# Mutations at the interface of a nanobody designed against ThiS

ThiS is a small bacterial sulfur carrier protein involved in thiamine biosynthesis. The site considered here spans several strands, their neighbouring loops, a short helix and the C-terminal tail.

Target sequence: MQIVLNEEPRTFAAGATVADLVGTLGLGPRRIAVEVNRAVVPRAEYGSTVLHDGDTVEVIHFVGGG

Starting nanobody (VHH, 117 residues): EVQLVESGGGLVQPGGSLRLSCAASGGTISRSIMGWFRQAPGKEREFVAAILVVDELTAYADSVKGRFTISADNSKNTAYLQMNSLKPEDTAVYYCAKKRGRRVDDWGQGTLVTVSS

This is the structural model for those sequences.
Amino acid sequence: MQIVLNEEPRTFAAGATVADLVGTLGLGPRRIAVEVNRAVVPRAEYGSTVLHDGDTVEVIHFVGGG
Amino acid sequence: EVQLVESGGGLVQPGGSLRLSCAASGGTISRSIMGWFRQAPGKEREFVAAILVVDELTAYADSVKGRFTISADNSKNTAYLQMNSLKPEDTAVYYCAKKRGRRVDDWGQGTLVTVSS
Repeated sequence: MQIVLNEEPRTFAAGATVADLVGTLGLGPRRIAVEVNRAVVPRAEYGSTVLHDGDTVEVIHFVGGG
Repeated sequence: EVQLVESGGGLVQPGGSLRLSCAASGGTISRSIMGWFRQAPGKEREFVAAILVVDELTAYADSVKGRFTISADNSKNTAYLQMNSLKPEDTAVYYCAKKRGRRVDDWGQGTLVTVSS
């Protein structure tokens, strides 16, 4: 399956969740926000939020240097 | 479309405190990233603070860290900026923003904060 992550195409296994995306990218300990198709996914919902082909995902870092 | 209205600005002496409010209508803020920005005369608008409301995740500009606190009250659909230990360099028009990713979807009209003896 292919998604658009921060405006770049990325490939993940079918049925991958937001938790899987965050883990694969090494972002688990980071202070981040995740949006899927322009909607925030709360951290508590990472494991239950399934990604689909063509989804747009944005990862926003909550650490200075903006 | 969300409408944002700031309030709480005013004139305060150095070392003083103010609390800014940003009341939202036309949408809830609970699953939103809310932010405060400021623009001083002759300067570009700069980031002050942000909160991902549902997760209570916050970020601050280095210049305000330890002095300013962003918060939100879902029951009032309102974000707040508590500003303590104010300095003359904090003088600016403060804007509330609703963010989407790295962009701002909606801006408030601004509230003026003047820190002067």

Numbering is sequential along each chain and follows no antibody scheme. Nothing here is measured in the laboratory: the structures are computed, and each effect is judged by how a prediction model rates the interface.

In the starting model, binder Ile33, Leu52, Leu57 and Ala59 gather around target Phe62, while CDR3 reaches target Glu35 and Arg38. Each step mutates the current lead, the best design so far, and is compared with it.

## Arg31→Ile + Ala59→Trp

With Arg31→Ile in CDR1 and Ala59→Trp in CDR2, predicted affinity is far lower. Binder Arg31 lies against target Pro42 and forms a salt bridge with target Glu45, whereas isoleucine only grazes target Val40. The tryptophan reaches target Arg31, Ile32 and Phe62, but binder Leu52 and Leu57 lose that ring as binder Phe47 and Lys99 meet it. Either the missing charge pair or the rearranged packing could be responsible. The starting design is retained.

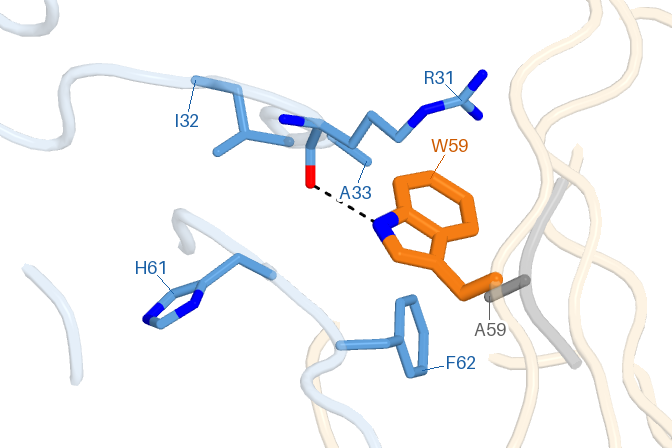
Ala59→Trp, with the old side chain in gray, the new one in orange, and target Arg31, Ile32, Ala33, His61 and Phe62 in blue. Here and below, any dashes link polar atoms that lie close in one sampled model; a bond that most other predictions lack is treated as absent in the text.

## Lys99→Leu

The CDR3 mutant Lys99→Leu outperforms the starting design in silico and becomes the current lead. Neither side chain touches the target consistently, so the contacts do not explain the gain.

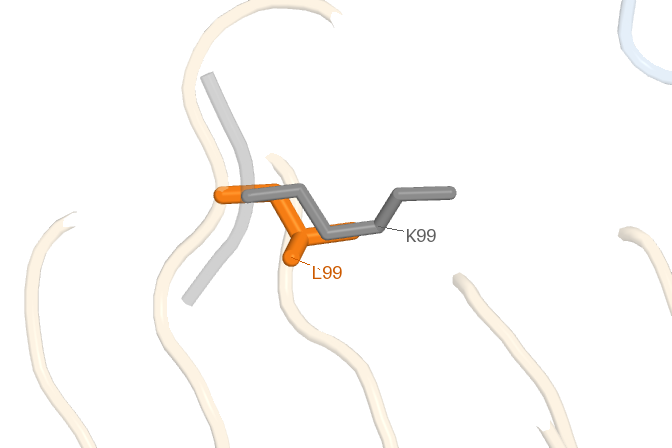
Lys99→Leu, with no target residue near enough to be drawn.

## Val54→Ser + Arg100→Val

Combining Val54→Ser in CDR2 with Arg100→Val in CDR3 gives a design predicted to bind more tightly, and both mutations are carried forward. Serine keeps the contact with target Pro42. Binder Arg100 holds a positive charge close to target Arg38; valine preserves the packing without that charge, and binder Asp105 gains a salt bridge to the same target arginine. Relief of repulsion is a plausible cause, although neither mutation is tested alone.

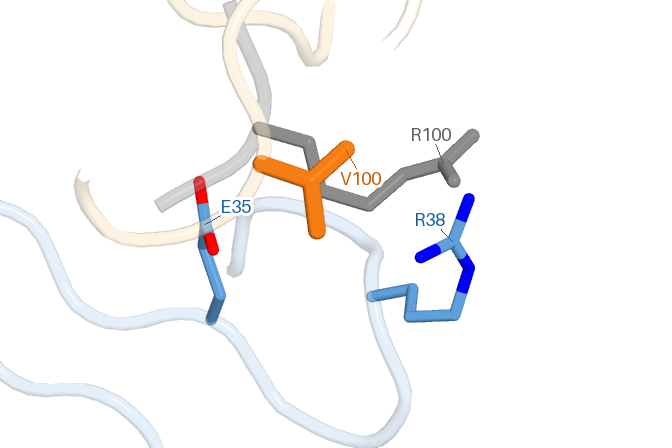
Arg100→Val beside target Glu35 and Arg38.

## Asp55→Glu

Asp55→Glu in CDR2 leaves predicted affinity about the same and is not adopted. Both acids hydrogen-bond to the backbone of target Arg43. The longer glutamate also rests against that residue, while binder Leu57 loses touch with target Ile32. The position appears to accept a carboxylate of either length.

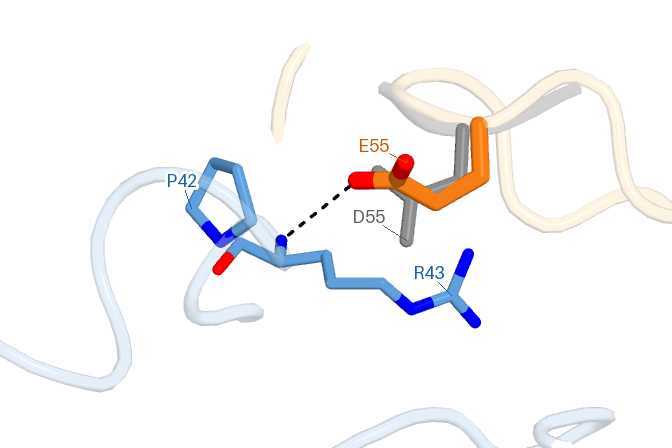
Asp55→Glu near target Pro42 and Arg43.

## Gly101→Tyr + Asp105→Ser

The CDR3 pair Gly101→Tyr + Asp105→Ser performs on a par with the current lead in silico. Tyrosine keeps the backbone hydrogen bond to target Glu35, packs against target Glu35, Arg38 and Glu58, and hydrogen-bonds to the target backbone at Asn37, Arg38 and Thr56. Binder Arg102 also gains packing with target Glu58 and Ile60. Serine, however, gives up the salt bridge to target Arg38. Gains and losses may cancel, and neither mutation is kept.

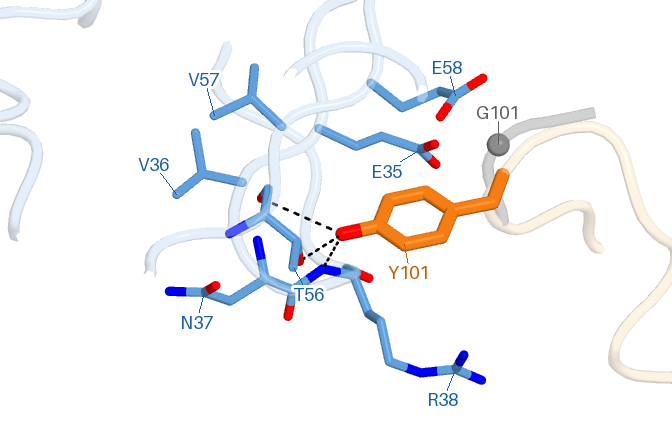
Gly101→Tyr among target Glu35, Asn37, Arg38, Thr56 and Glu58.

## Ile33→Leu + Asp105→Tyr

A design carrying Ile33→Leu in CDR1 and Asp105→Tyr in CDR3 is predicted to bind far more weakly and is set aside. Leucine still meets target Phe62, but binder Leu52 no longer does. Tyrosine replaces the salt bridge to target Arg38 with a glancing contact, and binder Arg102 loses its own bridge to target Glu58 while gaining contact with target Ile60. The lost charge pairs may account for the drop, though altered packing around the phenylalanine could contribute.

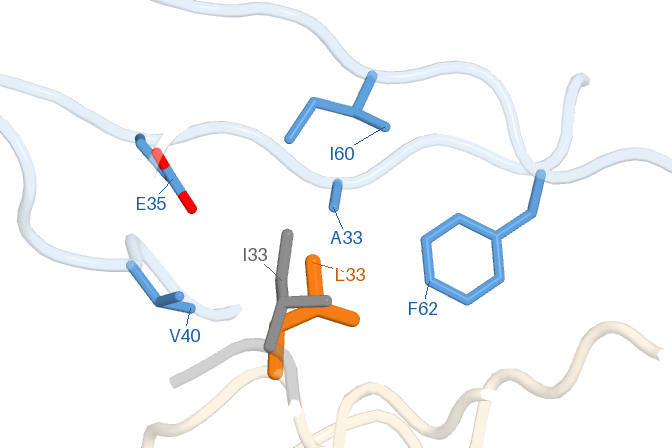
Ile33→Leu facing target Ala33, Val40, Ile60 and Phe62.

## Ala50→Val

Predicted affinity is essentially unchanged by Ala50→Val in CDR2, so alanine stays. Valine turns a marginal contact with target Phe62 into proper packing. That ring already has several hydrophobic partners, which may be why another adds little.

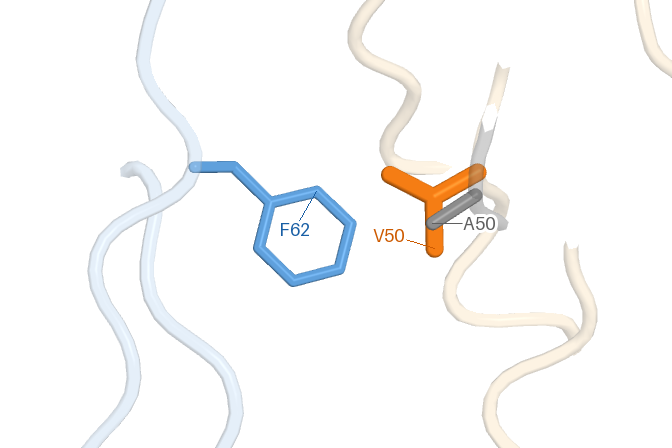
Ala50→Val next to target Phe62.

## Ser54→Asn

The Ser54→Asn mutant, altered in CDR2, underperforms the current lead in silico and is discarded. Both residues sit against target Pro42, and binder Asp55 even gains packing with target Arg43. The contacts offer no clear explanation, although the smaller serine may fit more easily beside the proline.

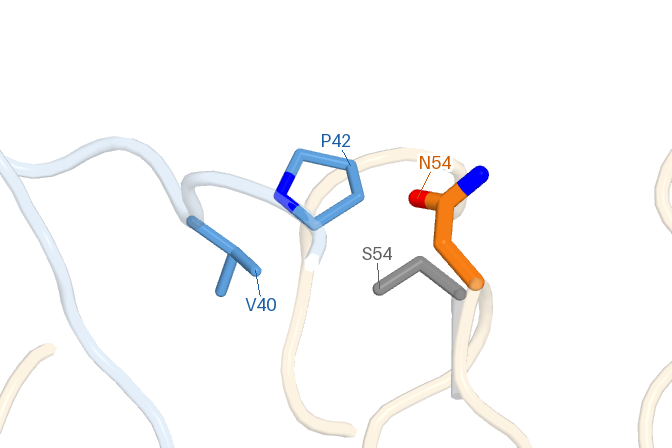
Ser54→Asn alongside target Val40 and Pro42.

## Ser30→Lys + Gly101→Gln

With Ser30→Lys in CDR1 and Gly101→Gln in CDR3, predicted affinity is higher, and this design becomes the current lead. Binder position 30 has no stable target contact before or after. Glutamine retains the backbone hydrogen bond to target Glu35 and adds packing against target Glu58, while binder Arg102 settles against target Ile60. These additions may help, and unlike in the Gly101→Tyr step, binder Asp105 is preserved. An indirect contribution from the lysine cannot be excluded.

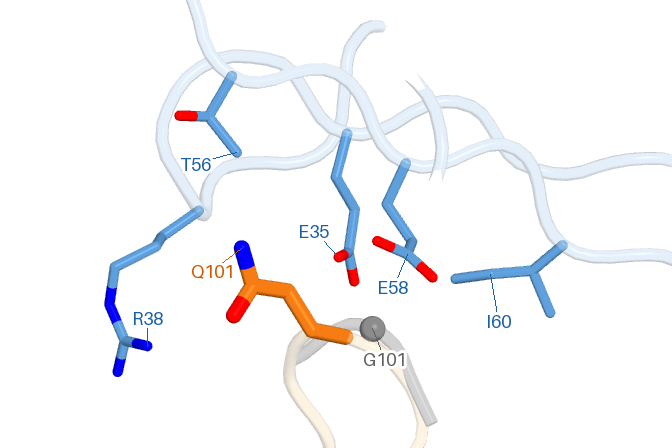
Gly101→Gln with target Glu35, Arg38, Thr56, Glu58 and Ile60.

## Arg102→Ile

After Arg102→Ile in CDR3, the nanobody is predicted to bind much more weakly, so arginine is retained. It forms a salt bridge with target Glu58, hydrogen-bonds to the backbone of target Val59 and lies against target Ile60. Isoleucine preserves only the last contact, suggesting that the polar interactions matter. Farther away, binder Leu57 parts from target Ile32, and binder Ala59 from target Phe62.

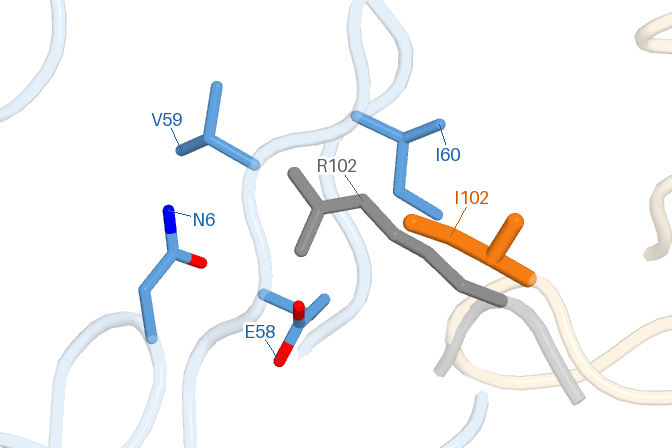
Arg102→Ile near target Asn6, Glu58, Val59 and Ile60.

## Val100→Asn + Arg102→Lys

The CDR3 double mutant Val100→Asn + Arg102→Lys underperforms by a wide margin in silico and is not pursued. It cannot be placed reliably on the target, so its contacts are unknown. Asparagine puts a polar amide where valine meets target Arg38, and lysine keeps arginine's charge but lacks its branched array of hydrogen-bond donors. Either change might unsettle the interface.

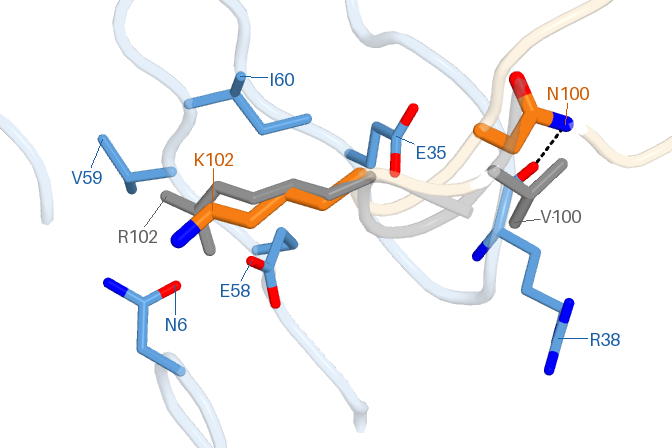
Val100→Asn + Arg102→Lys with target Glu35, Arg38, Glu58, Val59 and Ile60.

## Ile33→Asp + Thr58→Ile

Ile33→Asp in CDR1 together with Thr58→Ile in CDR2 gives far lower predicted affinity, and the current lead stands. Again, no trustworthy arrangement of the complex emerges. In the current lead, binder Ile33 touches target Phe62, and burying a carboxylate there would probably be costly. Binder Thr58 bonds to target Arg31 through its backbone, which isoleucine could in principle also do. Aspartate is thus the likelier cause, but this step does not isolate it.

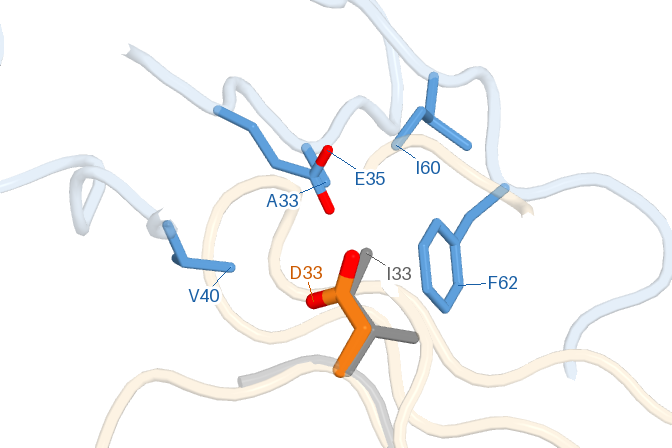
Ile33→Asp laid onto the earlier design's pose, with target Ala33, Glu35, Val40, Ile60 and Phe62.

## Asp55→Val

The CDR2 mutant Asp55→Val is predicted to bind far more weakly and is dropped. Valine's side chain cannot hydrogen-bond to the backbone of target Arg43 and scarcely reaches that residue. Binder Leu57 and Ala59 also lose target Ile32 and Phe62, respectively. Since glutamate keeps the bond and is tolerated, an acceptor here probably helps hold CDR2 in place.

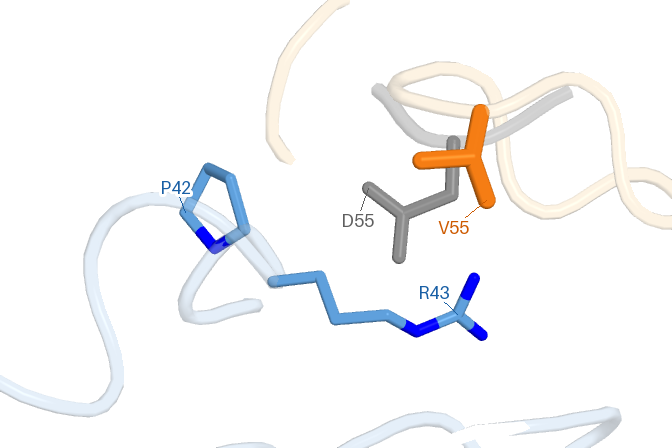
Asp55→Val beside target Pro42 and Arg43.

## Ser32→Tyr + Ala50→Trp

When Ser32→Tyr in CDR1 accompanies Ala50→Trp in CDR2, predicted affinity is lower, and neither is kept. Tyrosine, like serine, only brushes target Val40. Tryptophan packs against target Ile60 and Phe62 and hydrogen-bonds to the backbone of target Val63. The target's tail changes partners, gaining binder Phe47 and Ala59 while its Gly64 loses binder Tyr60 and Lys65. The salt bridge from binder Arg103 to target Glu7 also disappears. Given that valine is tolerated at position 50, the bulky indole may displace more than it contributes, though the tyrosine could share responsibility.

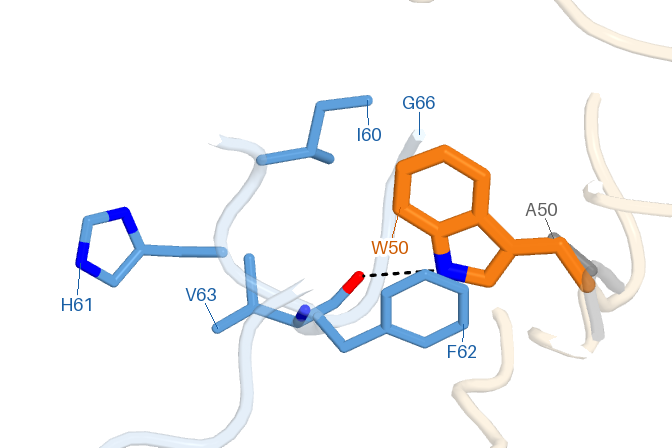
Ala50→Trp among target Ile60, His61, Phe62, Val63 and Gly66.

## Arg102→Phe

Arg102→Phe in CDR3 greatly underperforms the current lead in silico and is not adopted. Like isoleucine, phenylalanine keeps the contact with target Ile60 but forfeits the bonds to target Glu58 and Val59. A larger hydrophobic surface appears to be no substitute for the guanidinium group.

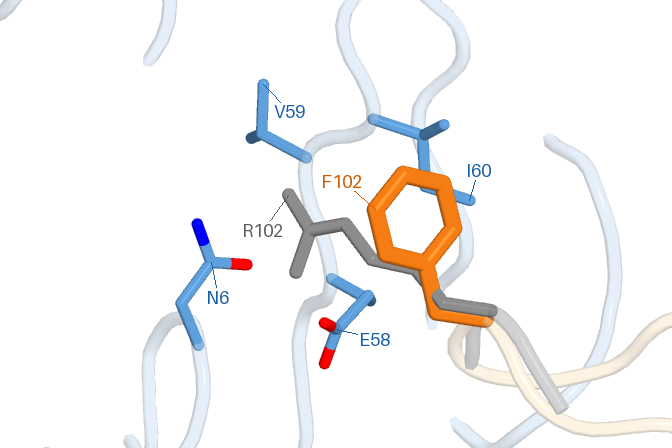
Arg102→Phe facing target Asn6, Glu58, Val59 and Ile60.

## Arg31→Asn + Gln101→Gly

With Arg31→Asn in CDR1 and the reversion Gln101→Gly in CDR3, predicted affinity is much lower, and the current lead is unchanged. The backbone hydrogen bonds to target Val40 and Glu35 survive. However, asparagine loses the packing on target Pro42 and the salt bridge to target Glu45, and glycine loses the contact with target Glu58. Both steps that replace binder Arg31 fare poorly, which suggests that it matters, although each includes a second mutation.

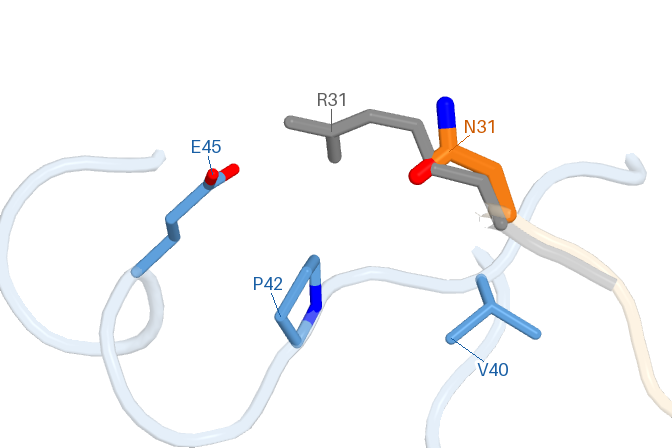
Arg31→Asn near target Val40, Pro42 and Glu45.

## Ser30→Lys + Val54→Ser + Lys99→Leu + Arg100→Val + Gly101→Gln

The best design overall carries these five mutations. It is predicted to bind far more tightly than the starting nanobody, and its interface is modelled with confidence.

Final sequence: EVQLVESGGGLVQPGGSLRLSCAASGGTIKRSIMGWFRQAPGKEREFVAAILVSDELTAYADSVKGRFTISADNSKNTAYLQMNSLKPEDTAVYYCAKLVQRRVDDWGQGTLVTVSS

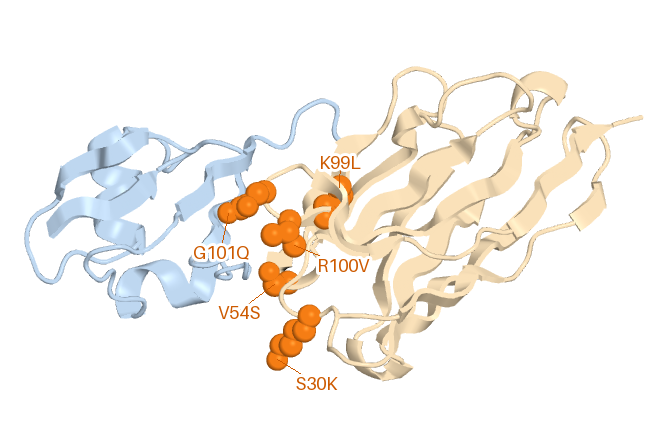
The whole final complex, with the target in pale blue, the binder in pale orange and the side chains that differ from the start as orange spheres.

## What the predictions favor against ThiS

The predictions favor a hydrophobic cluster flanked by specific polar contacts. Binder Ile33, Leu52, Leu57 and Ala59 surround target Phe62 with aliphatic side chains, while framework Tyr60 and Lys65 hold the target's tail. The clearest polar preferences, supported by single mutations, are arginine at binder position 102 for target Glu58 and Val59, and aspartate or glutamate at position 55 for the backbone of target Arg43. Single mutations also favor serine over asparagine at binder position 54 and leucine over lysine at 99.

With less certainty, paired mutations support binder Arg31 opposite target Glu45, binder Gln101 against target Glu58, and an uncharged Val100 with an acidic Asp105 on the binder beside target Arg38.

Hydrophobic replacements at binder positions 55 and 102 are best avoided, as probably are a charge at 33, a positive residue at 100 and tryptophan at 50 or 59. In these models, extra contacts bring no net benefit when they come at the expense of an existing salt bridge.